# Mutating a minibinder against a bacterial DUF2914 domain-containing protein

Target sequence: MIILTGEQMFTIIGSMAIEIDEPIKVGAVFSRGEVRPVWFSWKGRQVKIKETAFTWKSREGRAVILHFSVTDGQGLYEVCYNKESLGWRITKSEEQ

Starting minibinder, 76 residues: WYVAMNVDDYNVIVEPDDDADEDDPDGYRFRIERGGNVLVDYRPLRLELSDDPDDVDPWFDAGMEALEEVIAELAQ

Backbone model:
């Protein structure tokens, strides 16, 4: 009988996931104080966002960072927006 | 509302010009910032929207074109 922990199951499922911290090109819609990324370009590849699955906020000093878990229907990505610098970065990629 | 693109060190903003006629293809404006400083303060931008109100691609295409044109001007 083989029992897997939650961490071991995540490692098996997410074997293609990588942690990143790189600047990216992003197009987004800004409305009524909300931000919705629509596409990004990373390593010369443009990814059109099909769905934002999850969002959250964090802080780095006084800067508010908006985090977006997004999919193009093929892969899952995490991107973030720094409301102070107005820059975007990719923080995680999991491709099939 | 508006759209914005972050391309390298540039931030390109495209929005409607509130003073323009509804049917005027020059009824939009753009602004470009670089490293947090205004590089181009609002200028008119020609933009023709598609029939699909949810299609934002024309906004980004026009913004990218405007950015490329400004960069070319600076390179002269």
């Amino acid at each position: 009988m083989i029992i897997l922990t939650g961490e071991q199951m995540f490692t098996i499922i997410g074997s293609m996931a990588i942690e990143i911290d790189e600047p990216i090109k992003v197009g987004a819609v800004f409305s009524r104080g909300e931000v919705r990324p629509v596409w990004f370009s990373w390593k010369g590849r443009q990814v059109k966002i099909k769905e934002t699955a999850f969002t959250w906020k964090s802080r780095e000093g006084r800067a508010v960072i908006l985090h977006f878990s997004v999919t193009d229907g093929q892969g899952l990505y995490e991107v973030c927006y720094n409301k102070e610098s107005l820059g975007w970065r990719i923080t995680k990629s999991e491709e099939q | 509302w508006y759209v914005a693109m972050n391309v390298d060190d540039y931030n390109v903003i495209v929005e409607p010009d509130d003073d323009a006629d509804e049917d005027d293809p020059d009824g939009y404006r753009f602004r470009i910032e670089r490293g947090g400083n205004v590089l181009v303060d609002y200028r008119p931008l020609r933009l023709e929207l598609s029939d699909d109100p949810d299609d934002v691609d024309p906004w980004f295409d026009a913004g990218m074109e405007a950015l490329e044109e400004v960069i070319a001007e600076l390179a002269q």

The site centred on the target strand from K25 to S31, with I24, V38, W39, K48 and L86 to W88 around it. The binder's first strand paired with that strand through backbone hydrogen bonds from binder Y2, A4 and N6 to target F30, A28 and V26, respectively. The binder's first helix added contacts through V56, D57 and F60.

Every structure and binding verdict here came from a computed prediction, not a measurement. Each variant was made from, and compared with, the best design so far, called the parent sequence.

## The paired strand and the helix beside it

The first variant carried A4→I, in the middle of the binder's first strand, where alanine had hydrogen-bonded to the backbone of target A28 and rested against F30. Predicted target engagement was reduced relative to the parent sequence. The variant could not be placed reliably on the target, perhaps because a branched side chain crowded the paired strands.

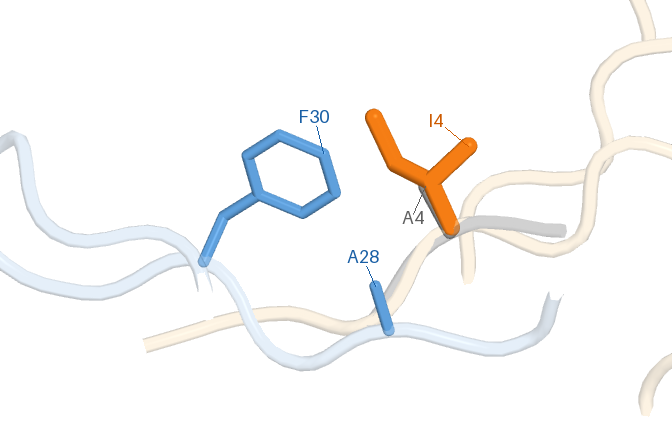
A4→I beside target A28 and F30, with the old side chain in gray, the new one in orange and target residues in blue. Only one of the repeated predictions is pictured each time, with dashes for its possible hydrogen bonds; a bond that most other predictions lack is treated as absent in the text.

M64→E changed a binder helix residue that had no steady contact with the target. The thing to know about this mutation was that it left the predicted interaction about the same. The glutamate only grazed target K25, and binder N6 gained a hydrogen bond to the backbone of target L86. Neither brought an evident benefit, and M64 stayed.

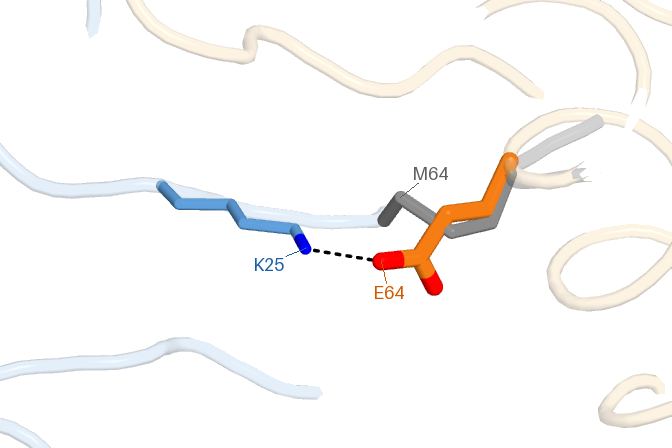
M64→E shown with target K25.

F60→E replaced the binder helix phenylalanine that lay across target G27, A28, V38 and W39. Once it was introduced, the design became a far weaker binder in the prediction, with no dependable binding pose. A charged carboxylate was probably a poor substitute for a ring on this nonpolar patch.

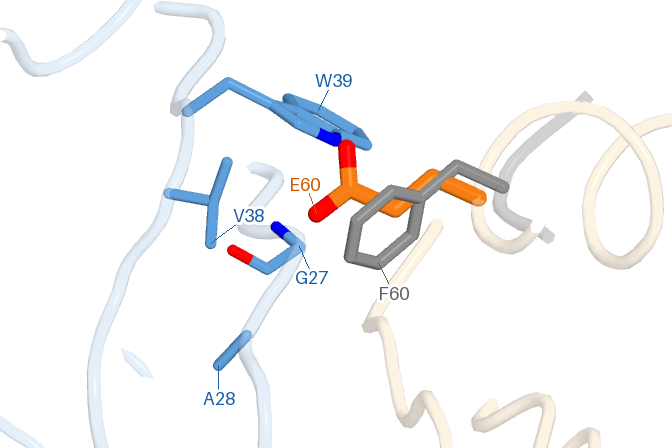
F60→E laid onto the earlier design's pose, with target G27, A28, V38 and W39.

The next variant combined V3→I in the strand with D57→M in the helix. The valine had touched target V29, and the aspartate had formed a salt bridge with target K48. Modelled engagement was comparable to that of the parent sequence, and neither mutation was kept. I3 still met target V29, while M57 traded the salt bridge for contact with target W39. The bridge therefore seemed replaceable, although the two mutations might have offset each other.

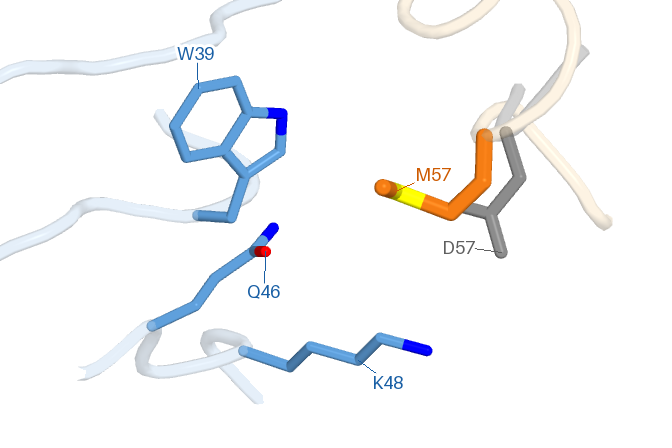
D57→M shown with target W39, Q46 and K48.

Y2→R altered the start of the binder strand, where tyrosine had both hydrogen-bonded through its backbone to target F30 and packed against it. The main finding was a greatly weakened predicted interaction. No reliable pose emerged, suggesting that a flexible, charged side chain could not replace the packing of one aromatic ring on another.

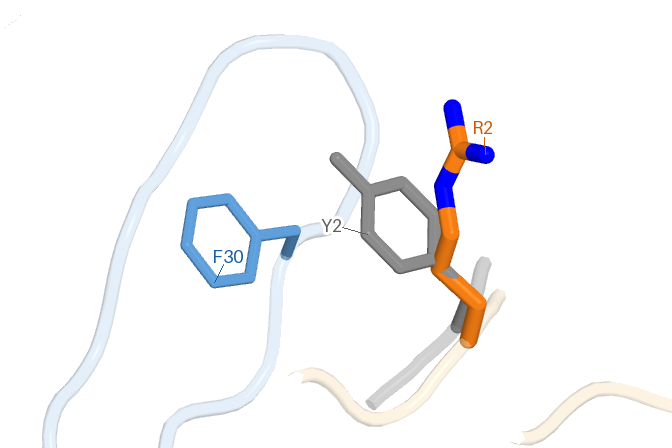
Y2→R shown with target F30.

A4→Y put a ring in place of the binder's small methyl group next to target A28 and F30. With tyrosine there, the design was expected to bind more weakly, and its placement was uncertain. Since isoleucine had also lost ground, limited room at this position was a likely explanation.

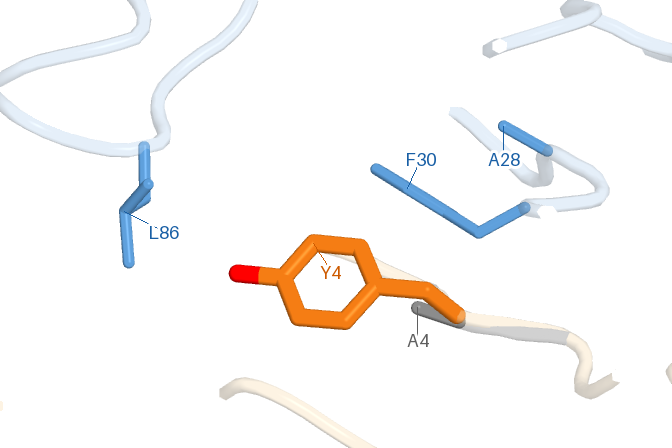
A4→Y shown with target A28, F30 and L86.

F60→R brought a positive charge to where the binder's ring had covered target G27, A28, V38 and W39. Computed engagement fell far below that of the parent sequence, and no convincing complex formed in the model. Both charges had now fared badly, which pointed to a need for nonpolar contact.

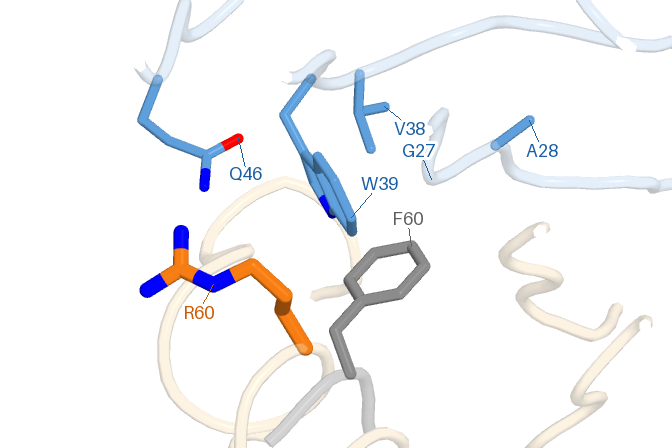
F60→R shown with target G27, A28, V38, W39 and Q46.

F60→L exchanged the ring on that same target patch for a smaller hydrophobic side chain. This mutation weakened the predicted interaction, though less than the charged ones had. The pose was again unreliable, so hydrophobicity alone seemed insufficient without the ring's size or flat shape.

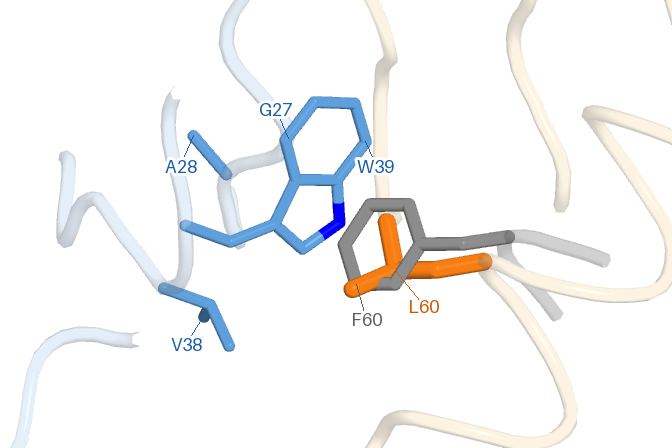
F60→L shown with target G27, A28, V38 and W39.

## The binder's N-terminus and the surface around target W39

W1→M changed the binder's first residue, a loop tryptophan lying against target V29 and S31. Once methionine was introduced, the design became a tighter predicted binder and took over as the parent sequence. M1 touched the same two residues, so the contacts did not explain the gain. A slimmer, more flexible side chain may have settled there more easily.

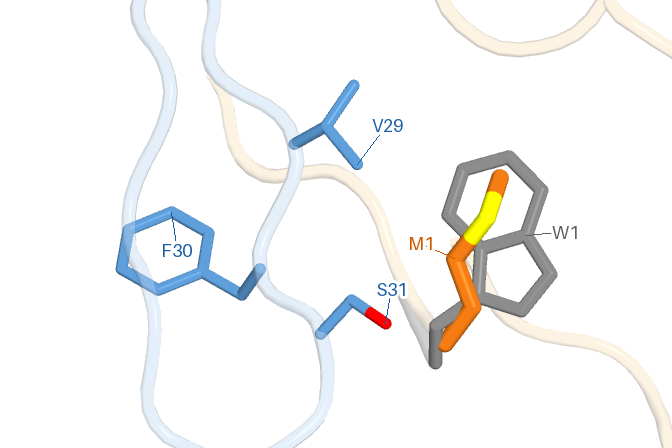
W1→M shown with target V29, F30 and S31.

M5→I and D57→E were made together. The strand methionine had rested on target W39, and the helix aspartate had paired with target K48. Predicted engagement improved relative to the parent sequence, and both mutations were carried forward. I5 kept the contact with target W39, and E57 kept the salt bridge. Isoleucine's preference for strands or glutamate's longer reach could have helped, but neither could be credited alone.

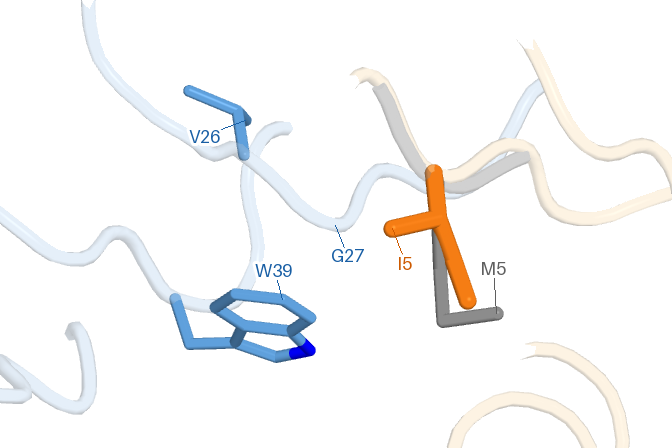
M5→I shown with target V26, G27 and W39.

Y2→V and F60→T removed two binder rings at once, one from target F30 and the other from target G27, A28, V38 and W39. The pair sharply weakened the modelled interaction and left no trustworthy pose. Lost aromatic packing was the probable cause, although each mutation's share was unknown.

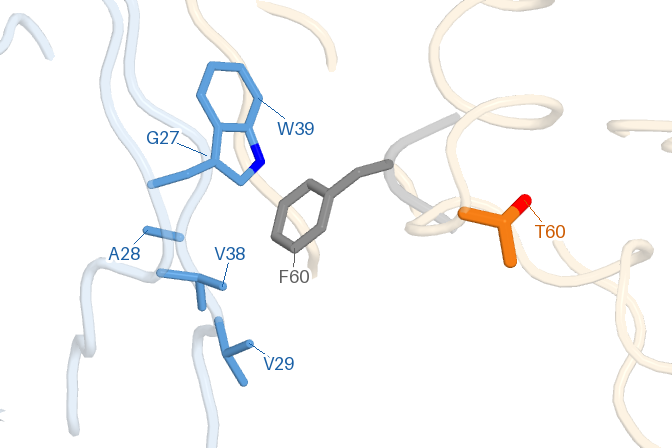
F60→T laid onto the earlier design's pose, with target G27, A28, V29, V38 and W39.

F60→M placed a flexible nonpolar chain where the binder's ring had met target G27, A28, V38 and W39. With this change, the design became a weaker binder in the prediction. Methionine still reached the same residues, but it presumably covered them less fully than a rigid, flat ring did.

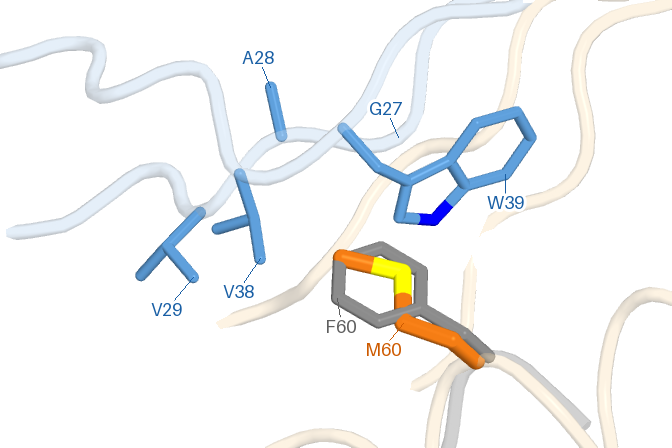
F60→M shown with target G27, A28, V29, V38 and W39.

F60→I swapped the ring on this patch for a side chain branched close to the backbone. Expected engagement was greatly reduced, and the binder found no well-defined position. Isoleucine is less suited to helices than leucine or methionine, which may have compounded the loss of the ring.

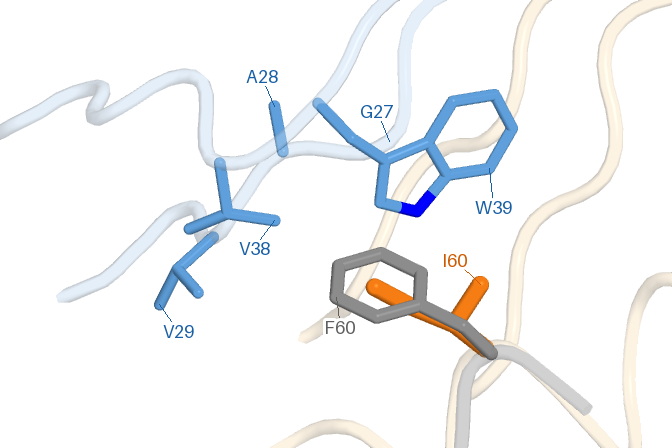
F60→I shown with target G27, A28, V29, V38 and W39.

## Along the target strand between F30 and V26

Y2→K substituted lysine for the binder tyrosine paired with target F30. The key result was a much weaker predicted interaction. K2 retained both the backbone hydrogen bond and contact with F30, while binder M1 lost touch with target S31. As with arginine, the ring appeared to matter, possibly also for steadying the binder's N-terminus.

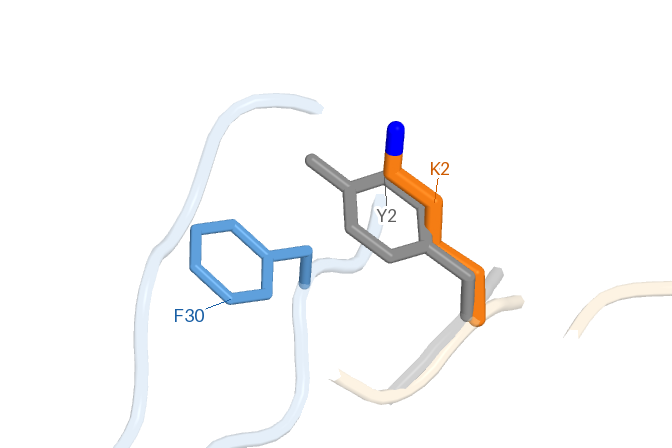
Y2→K shown with target F30.

V3→E changed the binder strand valine that sat against target V29. Once glutamate was in place, the design was computed to bind far more weakly and had no reliable pose. Isoleucine had been tolerated here as part of a double mutation, so the likely problem was a charge at a nonpolar contact.

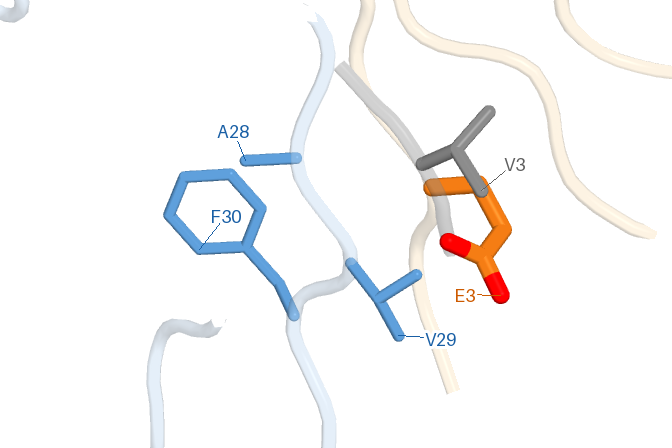
V3→E laid onto the earlier design's pose, with target A28, V29 and F30.

N6→T altered the binder strand residue that hydrogen-bonded to the backbone of target V26 and leaned on W88. Modelled engagement improved, and this variant became the parent sequence. T6 made the same contacts, which left the gain unexplained. Threonine favors strands more than asparagine does and may have stabilized the pairing.

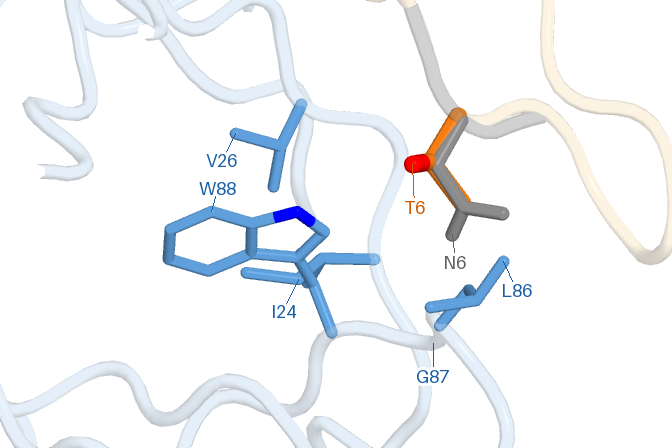
N6→T shown with target I24, V26, L86, G87 and W88.

I5→M and E57→D restored two of the binder's starting residues. In the parent sequence, I5 lay against target W39, while E57 now only brushed target K48. Together the reversions greatly weakened the predicted interaction, even though M5 still met W39 and D57 formed a salt bridge with K48. The contacts did not account for the loss, which supported the I5 and E57 pair without separating their roles.

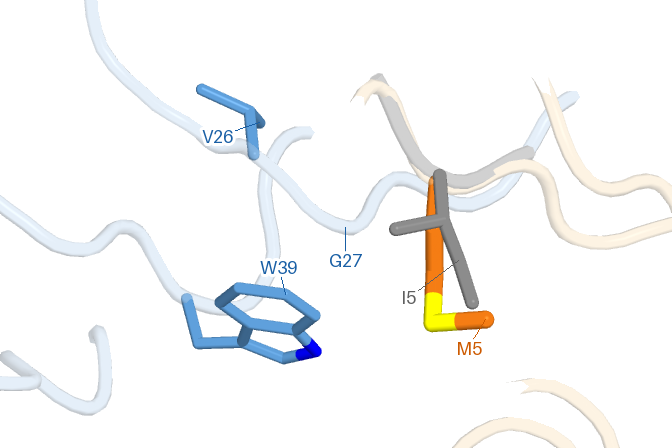
I5→M shown with target V26, G27 and W39.

Y2→S replaced the binder's ring on target F30 with a small polar side chain. With serine introduced, the design became a far weaker predicted binder and could not be positioned with confidence. Serine offered a hydroxyl but no ring, again suggesting that tyrosine's aromatic surface was what counted.

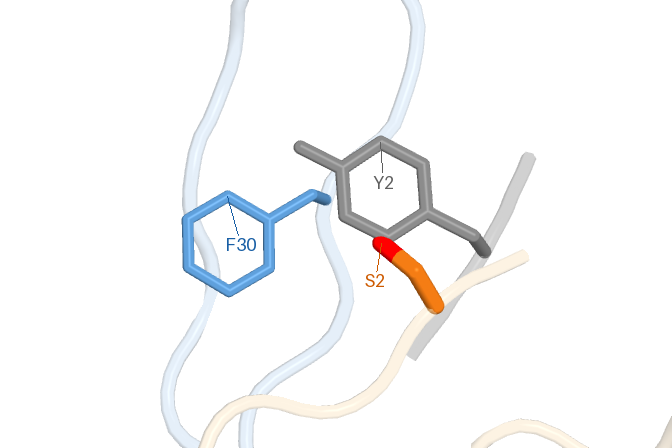
Y2→S shown with target F30.

I5→W enlarged the binder strand residue resting on target W39. Predicted engagement dropped far below that of the parent sequence. W5 still touched W39, but binder T6 lost its hydrogen bond to target V26 and its contact with W88, and binder V7 came away from target K25. The bulky indole appeared to pry that end of the strand off the target.

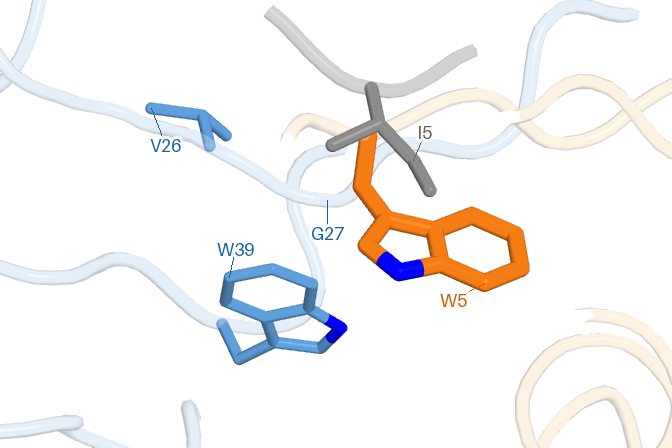
I5→W shown with target V26, G27 and W39.

## The interface as a whole

The best design carried W1→M, M5→I, N6→T and D57→E. It was predicted to bind far better than the starting design, and its interface was modelled with confidence.

Final sequence: MYVAITVDDYNVIVEPDDDADEDDPDGYRFRIERGGNVLVDYRPLRLELSDDPDDVEPWFDAGMEALEEVIAELAQ

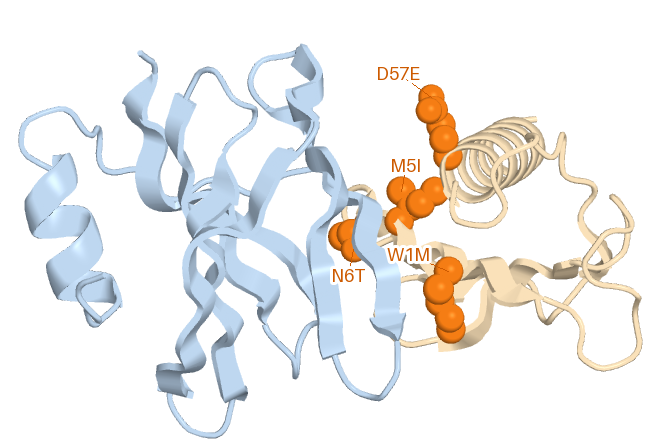
The whole final complex, with the target in pale blue, the binder in pale orange and the side chains that differ from the start as orange spheres.

The predictions favored a binder strand paired with target F30, A28 and V26 through the backbones of binder positions 2, 4 and 6. Among the side chains tried, these positions did best with aromatic tyrosine at 2 and small alanine at 4, both against target F30, and threonine at 6 against target W88. The neighboring binder positions were nonpolar: methionine at 1 on target V29 and S31, valine at 3 on target V29, isoleucine at 5 on target W39, and the unvaried valine at 7 on target K25. Isoleucine's advantage over methionine at 5 was seen only together with binder E57.

On the binder helix, the predictions favored F60 over every replacement tried for covering target G27, A28, V38 and W39, whereas a salt bridge to target K48 appeared optional. They argued against removing the ring at binder position 2 or 60, placing charge at 2, 3 or 60, enlarging position 4, and putting a residue as bulky as tryptophan at 5.